The target was the bacteriophage Gp15 protein from Pseudobutyrivibrio. Its site was a mostly helical surface, faced by a 71-residue minibinder.

Target sequence: MATTKARRTNERFYDAYLDFDCQLCELLGVEKDGVQAYRMRMKEAWYEAKELIPEWESIDQRLEVIRERYQVLKQGKSKFDDVHGKDEDVVWIQIFRERLDAQADPLAKYSKLSFEKKKKDKGIFQKLGKLFK

Starting binder: PSLEDLLYAAVAEYPDDPGAAADLFAVFTVQWLKDNGLSDDPEDMDEEAYERAIEEMLRVLREYRELLQAQ

The predicted pose of the binder on its target:
């Protein structure tokens, strides 16, 4: 057995990732691969959001890394002996899930900023319309 | 330092960005786990202690959930 700790860490990661991916599927209304769906939403807004939310790129990179690790582990139980998982990734996932529940994740932040801008712009237009029409 | 102390330290570093504070808290929590019994030696880890430590981390973060939602 390569390491008992390494295998147990990979099992904790795999379970945490599955719960996390399921949470994202429910949030985004997709049937599977919720992590990738979240990343695709981040890419759709990339240029504007990256300038407004400093963590945008680093979070996408982290989501890519943990998804790639999951894909390796998904290939079979023998991979649980070969992959050196880190409990840091399990901790990161659990904290990000709390951010999702609190609507403090990157997509939720971007949605709040976009909504506030549209509300401000609409108010200005309505005022101008009353003055000239 | 306690986990709550570490959360306050992370919030103090990013007072206007609770999301960044939560990410920094995750980094602090990993170090706290290493300082409080998480071992690189696979024979030394107490998995029940680790699970209790993760639960304590999540409890502390949920206490500050309202702050996270204010963003």
């Amino acid at each position: 057995m390569a390491t008992t700790k390494a295998r147990r860490t990979n099992e904790r990661f795999y379970d945490a990732y599955l719960d996390f991916d399921c949470q994202l599927c429910e949030l985004l209304g997709v049937e599977k691969d919720g992590v990738q769906a979240y990343r695709m939403r981040m890419k759709e807004a990339w240029y504007e959001a990256k300038e407004l939310i400093p963590e945008w790129e680093s979070i996408d990179q982290r989501l890519e890394v943990i998804r790639e690790r999951y894909q390796v582990l998904k290939q079979g139980k023998s991979k649980f002996d070969d992959v050196h998982g880190k409990d840091e990734d399990v901790v990161w996932i659990q904290i990000f899930r709390e951010r999702l529940d609190a609507q403090a994740d990157p997509l939720a932040k971007y949605s709040k900023l976009s909504f506030e801008k549209k509300k401000k712009d609409k108010g200005i237009f309505q005022k101008l319309g009353k003055l000239f029409k | 330092p306690s986990l709550e102390d570490l959360l306050y330290a992370a919030v103090a570093e990013y007072p206007d960005d609770p999301g960044a504070a939560a990410d920094l808290f995750a980094v602090f929590t990993v170090q706290w786990l290493k300082d409080n019994g998480l071992s690189d030696d696979p024979e030394d880890m107490d998995e029940e202690a680790y699970e209790r430590a993760i639960e304590e981390m999540l409890r502390v973060l949920r206490e500050y959930r309202e702050l996270l939602q204010a963003q």

Target Val90, Val91 and Ile95 formed the site's nonpolar middle. Lys5, Arg8, Arg12, Asp87 and Glu88 lay toward one end, and Glu55, Glu98, Arg99, Ala102, Ala104 and Lys109 toward the other. All structures and binding effects described here were inferred by computation, not measured. Each trial mutated the best binder so far, called the baseline.

## Trial 1: position 23

For p.Asp23Ile, the predicted call was worse. Binder Asp23, in helix 2, had formed a salt bridge with target Arg99 despite lying near the like-charged Glu55. With isoleucine, the binder could not be placed reliably, suggesting that a purely hydrocarbon side chain suited this charged patch poorly. The starting design remained the baseline.

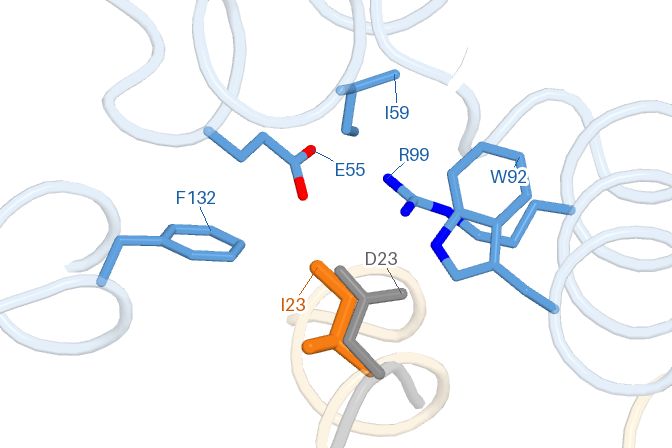
The p.Asp23Ile mutation, with the old side chain gray, the new one orange, and target residues including Glu55, Trp92 and Arg99 blue. These views use one predicted model apiece and draw its polar contacts as dashes; the description keeps to bonds found in a majority of the models.

## Trial 2: positions 22 and 38

Carrying p.Ala22Tyr and p.Leu38Asp, the binder formed a far stronger predicted interaction than the baseline. In helix 2, Ala22 had rested against target Arg99, whereas tyrosine also reached Ile95, Glu98, Ala102 and Ala104. Binder loop residue 38 lost a faint touch on target Asp87.

Elsewhere, binder Phe25 gained packing on target Ile95 and binder Gln69 hydrogen-bonded to the target Asp101 backbone, while binder Pro42 and Leu58 lost contacts. The ring's broad coverage was a plausible source of the gain, but neither mutation was tried alone. Both were carried forward.

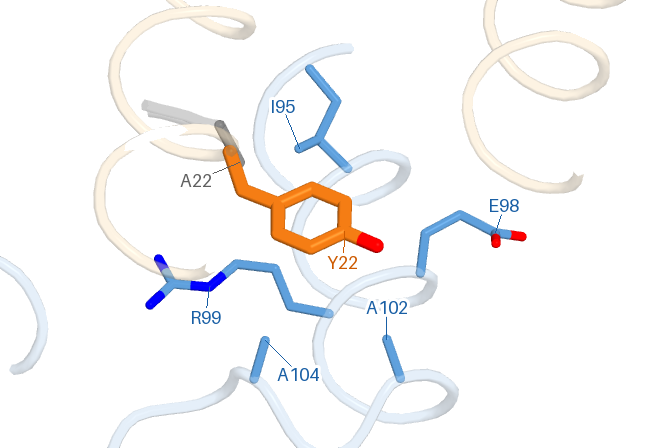
The p.Ala22Tyr mutation beside target Ile95, Glu98, Arg99, Ala102 and Ala104.

## Trial 3: position 25

The p.Phe25Met mutation brought essentially no predicted change from the baseline. Phenylalanine had packed from helix 2 against target Ile95, which methionine only grazed. A flexible nonpolar chain was apparently an adequate substitute, but the binder kept Phe25.

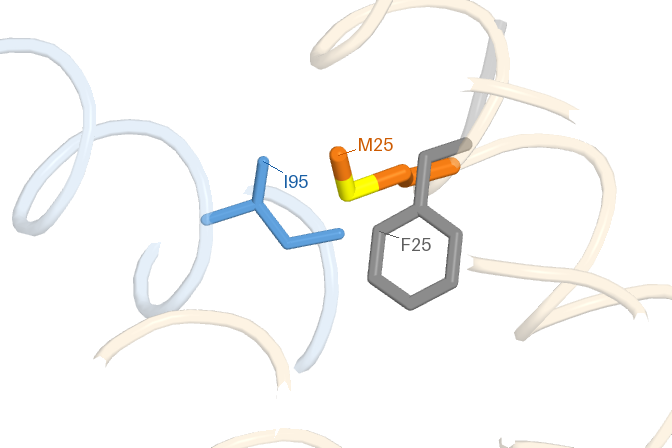
The p.Phe25Met mutation beside target Ile95.

## Trial 4: positions 29 and 61

The sequence containing p.Thr29Phe and p.Leu61Pro was predicted to bind far more loosely. Binder position 29, in helix 2, still met target Val91, but Pro61 lost the leucine's packing against target Ile95 and Glu98. Binder Gln69 also lost its hydrogen bond. Proline lacks the backbone hydrogen a helix relies on and may have disturbed helix 3, although the two effects were not separated. Both mutations were dropped.

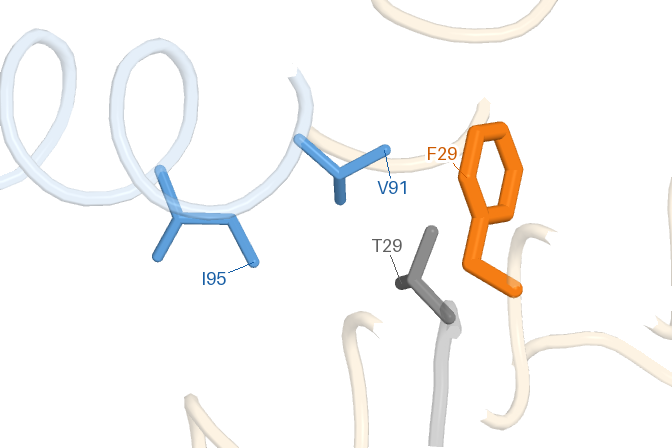
The p.Thr29Phe mutation near target Val91 and Ile95.

## Trial 5: position 50

For p.Tyr50Phe, the computed verdict was better. Binder Tyr50, in helix 3, had leaned on target Arg12. Phenylalanine kept that contact and added Asp87, Val90 and Val91. Removing the hydroxyl, which is costly to bury without a partner, probably let the ring settle against the valines. This design became the baseline.

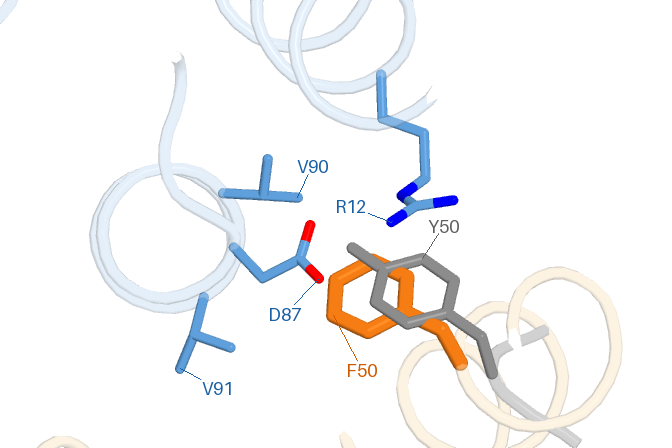
The p.Tyr50Phe mutation among target Arg12, Asp87, Val90 and Val91.

## Trial 6: position 25

With p.Phe25Leu, the modelled interaction was far weaker than the baseline's. Leucine still touched target Ile95, but the binder shifted. Helix 3 gained contacts, while binder Asp17 lost its salt bridge to target Lys109 and binder Tyr22 left target Ala102 and Ala104. Since methionine had been tolerated, leucine's branched shape seemed a likelier cause than loss of the ring. Phe25 stayed.

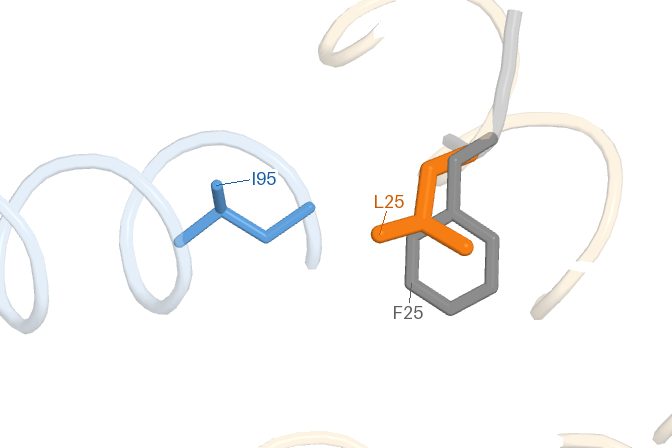
The p.Phe25Leu mutation near target Ile95, with the old binder laid onto the new pose.

## Trial 7: positions 23 and 65

Together, p.Asp23His and p.Arg65Tyr left predicted binding about level with the baseline. Histidine exchanged the salt bridge to target Arg99 for packing on target Arg62 and Trp92. In helix 3, tyrosine gave up the bridge to target Glu98 and lay against Glu98, Arg99 and Ala102. The binder moved, its Pro18 and Gly19 meeting target Glu55 as its Asp17 and Tyr22 lost contacts. Gains may have offset losses, and neither mutation was kept.

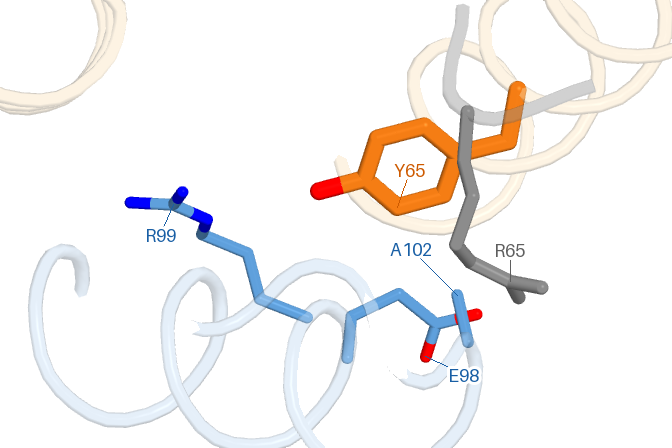
The p.Arg65Tyr mutation near target Glu98, Arg99 and Ala102, with the old binder superimposed on the new pose.

## Trial 8: positions 23 and 58

The sequence containing p.Asp23Leu and p.Leu58Glu bound far more loosely in the prediction. Binder Asp23 had paired with target Arg99, and binder Leu58, in helix 3, had touched target Glu98. No dependable arrangement emerged for the mutant. An aliphatic residue at 23, repulsion between the new glutamate and target Glu98, or both could have been responsible. The baseline stood.

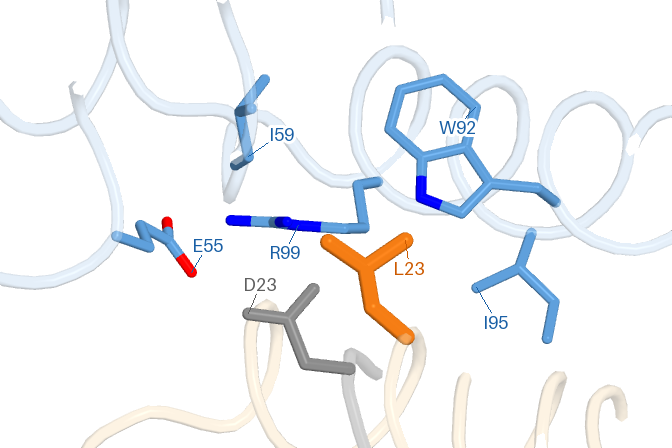
The p.Asp23Leu mutation with target residues including Glu55, Trp92 and Arg99.

## Trial 9: position 22

The prediction for p.Tyr22Phe came out worse. Phenylalanine preserved the ring's packing on target Ile95, Arg99, Ala102 and Ala104 and also touched Glu98, with which binder Arg62 gained a salt bridge. The contacts therefore did not explain the decline. The hydroxyl may have suited these partly polar surroundings, and Tyr22 was retained.

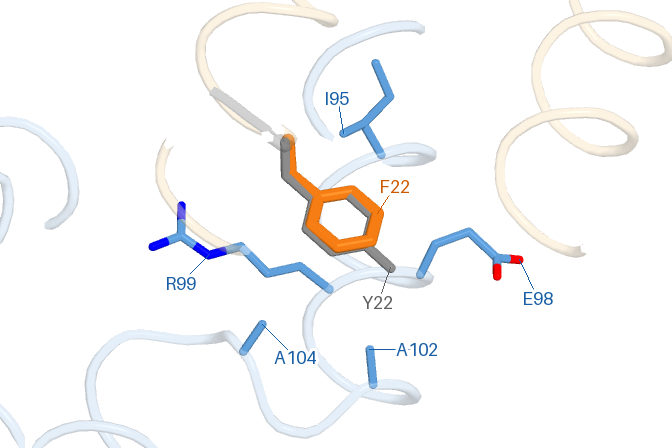
The p.Tyr22Phe mutation beside target Ile95, Glu98, Arg99, Ala102 and Ala104.

## Trial 10: position 50

Carrying p.Phe50Glu, the binder formed a far weaker computed interaction than the baseline. Glutamate made a salt bridge with target Arg12, but sat near the negative Asp87 and gave up the packing on Val90 and Val91. The new charge pair apparently could not repay the repulsion and lost nonpolar contact, so the binder kept Phe50.

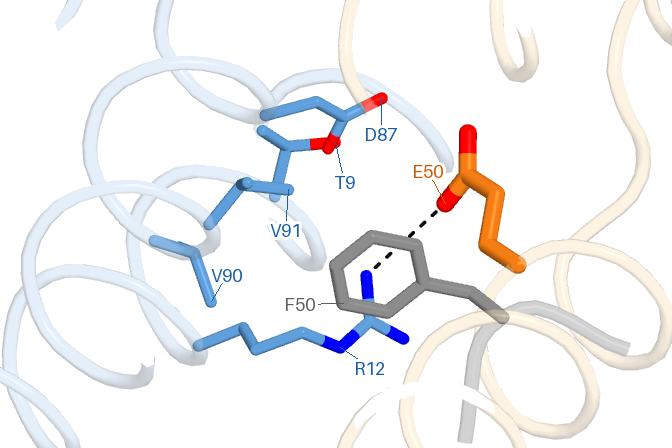
The p.Phe50Glu mutation among target Thr9, Arg12, Asp87, Val90 and Val91.

## Trial 11: position 67

The p.Leu67Trp mutation registered no appreciable change in predicted binding. Neither side chain at this helix 3 position made lasting contact with the target, so the added bulk presumably had nothing to engage. It was not adopted.

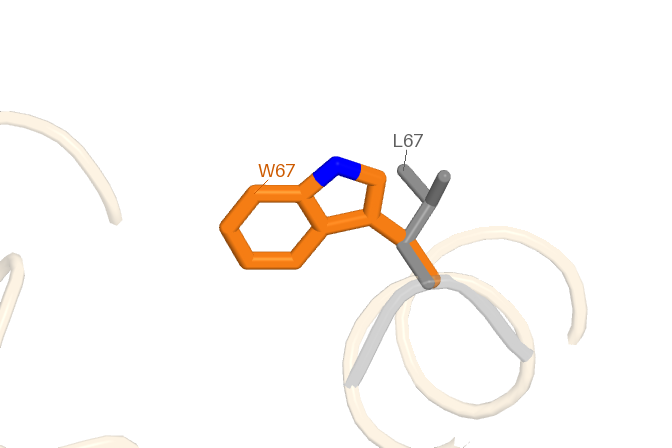
The p.Leu67Trp mutation, with no target residue close enough to draw.

## Trial 12: positions 18 and 23

The sequence containing p.Pro18Leu and p.Asp23Glu was expected to bind about as tightly as the baseline. Early in helix 2, leucine packed against target Ala104, which proline had only brushed. Glutamate kept the bridge to target Arg99, remained near Glu55, and added packing and a hydrogen bond with Trp92. However, binder Tyr22 lost target Ala102 and Ala104, and binder Glu47 lost its bridge to target Arg8, perhaps cancelling the gains. Neither mutation was carried forward.

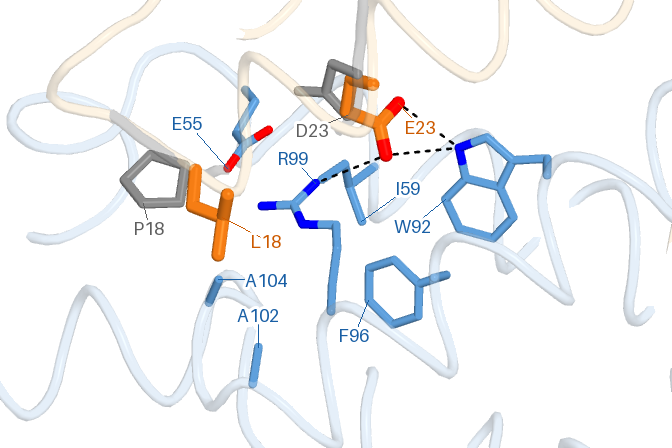
The p.Pro18Leu and p.Asp23Glu mutations with target residues including Glu55, Trp92, Arg99 and Ala104.

## Trial 13: positions 30 and 43

For p.Val30Asn with p.Glu43Val, the predicted call was no real difference. In helix 2, asparagine held the contact with target Glu88 but not Val91. Binder loop position 43 switched from target Thr4 to Lys5. These modest exchanges seemed to matter little in combination, and the baseline was unchanged.

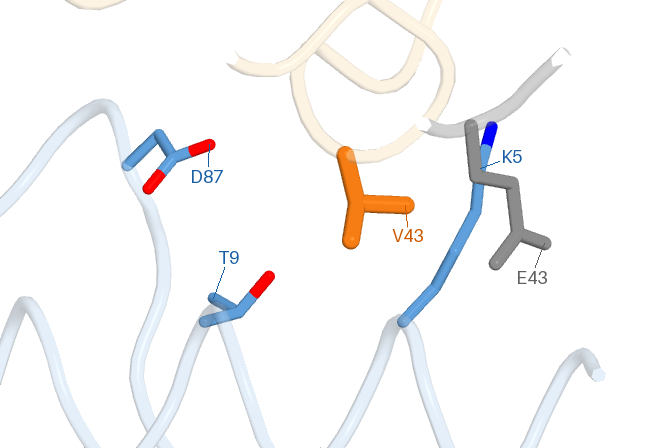
The p.Glu43Val mutation near target Lys5, Thr9 and Asp87, with the old binder laid onto the new pose.

## Trial 14: position 47

With p.Glu47Pro, the modelled interaction roughly matched the baseline's. A salt bridge to target Arg8 became packing on the same residue, and binder Glu43 gained contact with target Thr9. Position 47 lay near the start of helix 3, where proline is generally easier to accommodate, which may explain the tolerance. The binder kept Glu47.

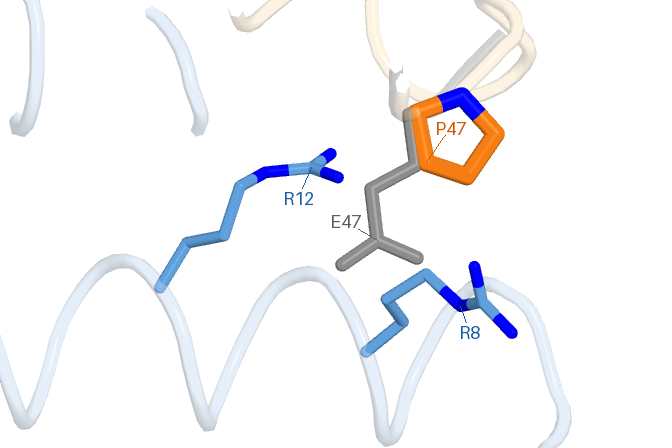
The p.Glu47Pro mutation beside target Arg8 and Arg12.

## Trial 15: position 39

The p.Ser39Leu mutation was a predicted improvement on the baseline. Serine in this binder loop had made no stable target contact, whereas leucine lay against target Asp87 and Glu88. Binder Tyr22, Pro42 and Leu58 also picked up target Glu98, Lys5 and Gln94, respectively. Even acidic residues offer carbon atoms for packing, and leucine probably used them to extend the interface. It joined the baseline.

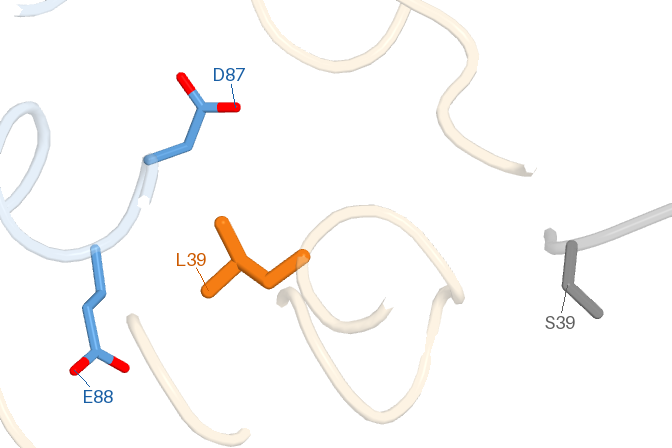
The p.Ser39Leu mutation beside target Asp87 and Glu88, with the old binder superimposed on the new pose.

## Trial 16: position 19

The sequence containing p.Gly19Asp was computed to bind far more loosely. In helix 2, glycine had only skimmed target Arg99 and Ala104. Aspartate bridged to Arg99 but pressed against the target's like-charged Glu55. Binder Asp17 lost its bridge to target Lys109, and binder Tyr22 lost target Glu98 and Ala102. Added bulk and charge probably unsettled this end of the interface, and the mutation was discarded.

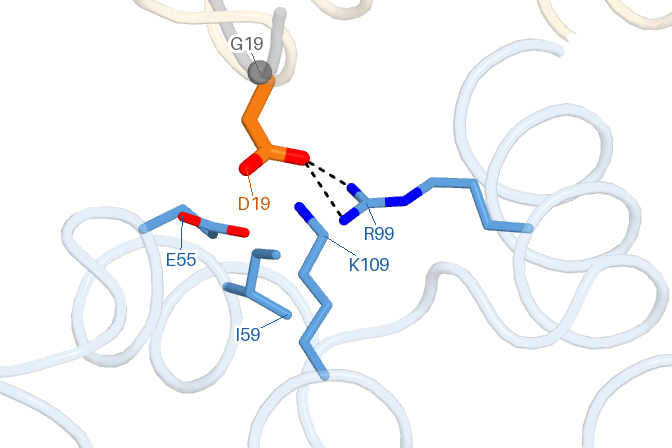
The p.Gly19Asp mutation near target Glu55, Ile59, Arg99 and Lys109, with the old binder laid onto the new pose.

The best design overall combined p.Ala22Tyr, p.Leu38Asp, p.Ser39Leu and p.Tyr50Phe. Its predicted binding was far better than the starting binder's, and its interface was modelled with confidence.

Final binder: PSLEDLLYAAVAEYPDDPGAAYDLFAVFTVQWLKDNGDLDDPEDMDEEAFERAIEEMLRVLREYRELLQAQ

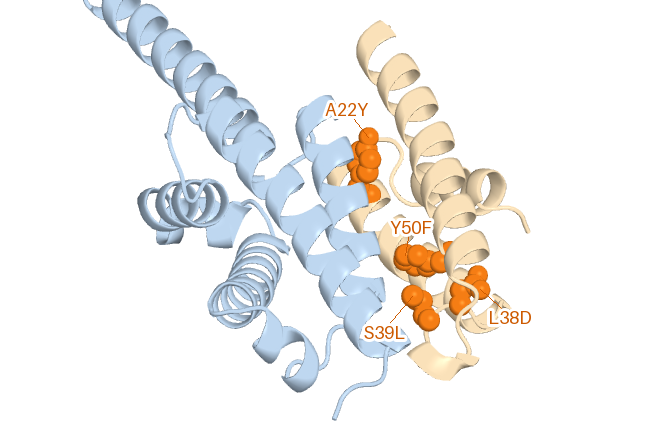
The final complex, with the target pale blue, the binder pale orange, and side chains that differ from the start as orange spheres.

Against this target, the predictions favored broad packing framed by polar contacts. On the binder, that meant tyrosine at 22 across the target's Ile95 to Ala104 patch, phenylalanine at 50 against target Val90 and Val91, and leucine at 39 beside target Asp87 and Glu88. Binder Phe25, Met57 and Leu61 covered target Ile95. Around them, binder Asp17, Asp23 and Glu47 paired with basic target residues, and binder Arg62 and Arg65 with target Glu98.

The predictions also favored a polar residue at binder position 23, where histidine and glutamate were tolerated in paired mutations. They disfavored aliphatic residues there, phenylalanine in place of Tyr22, leucine at 25 and, less certainly, proline at 61. They weighed heavily against acidic residues at 19 and 50, where a new salt bridge came with a nearby like charge and lost packing.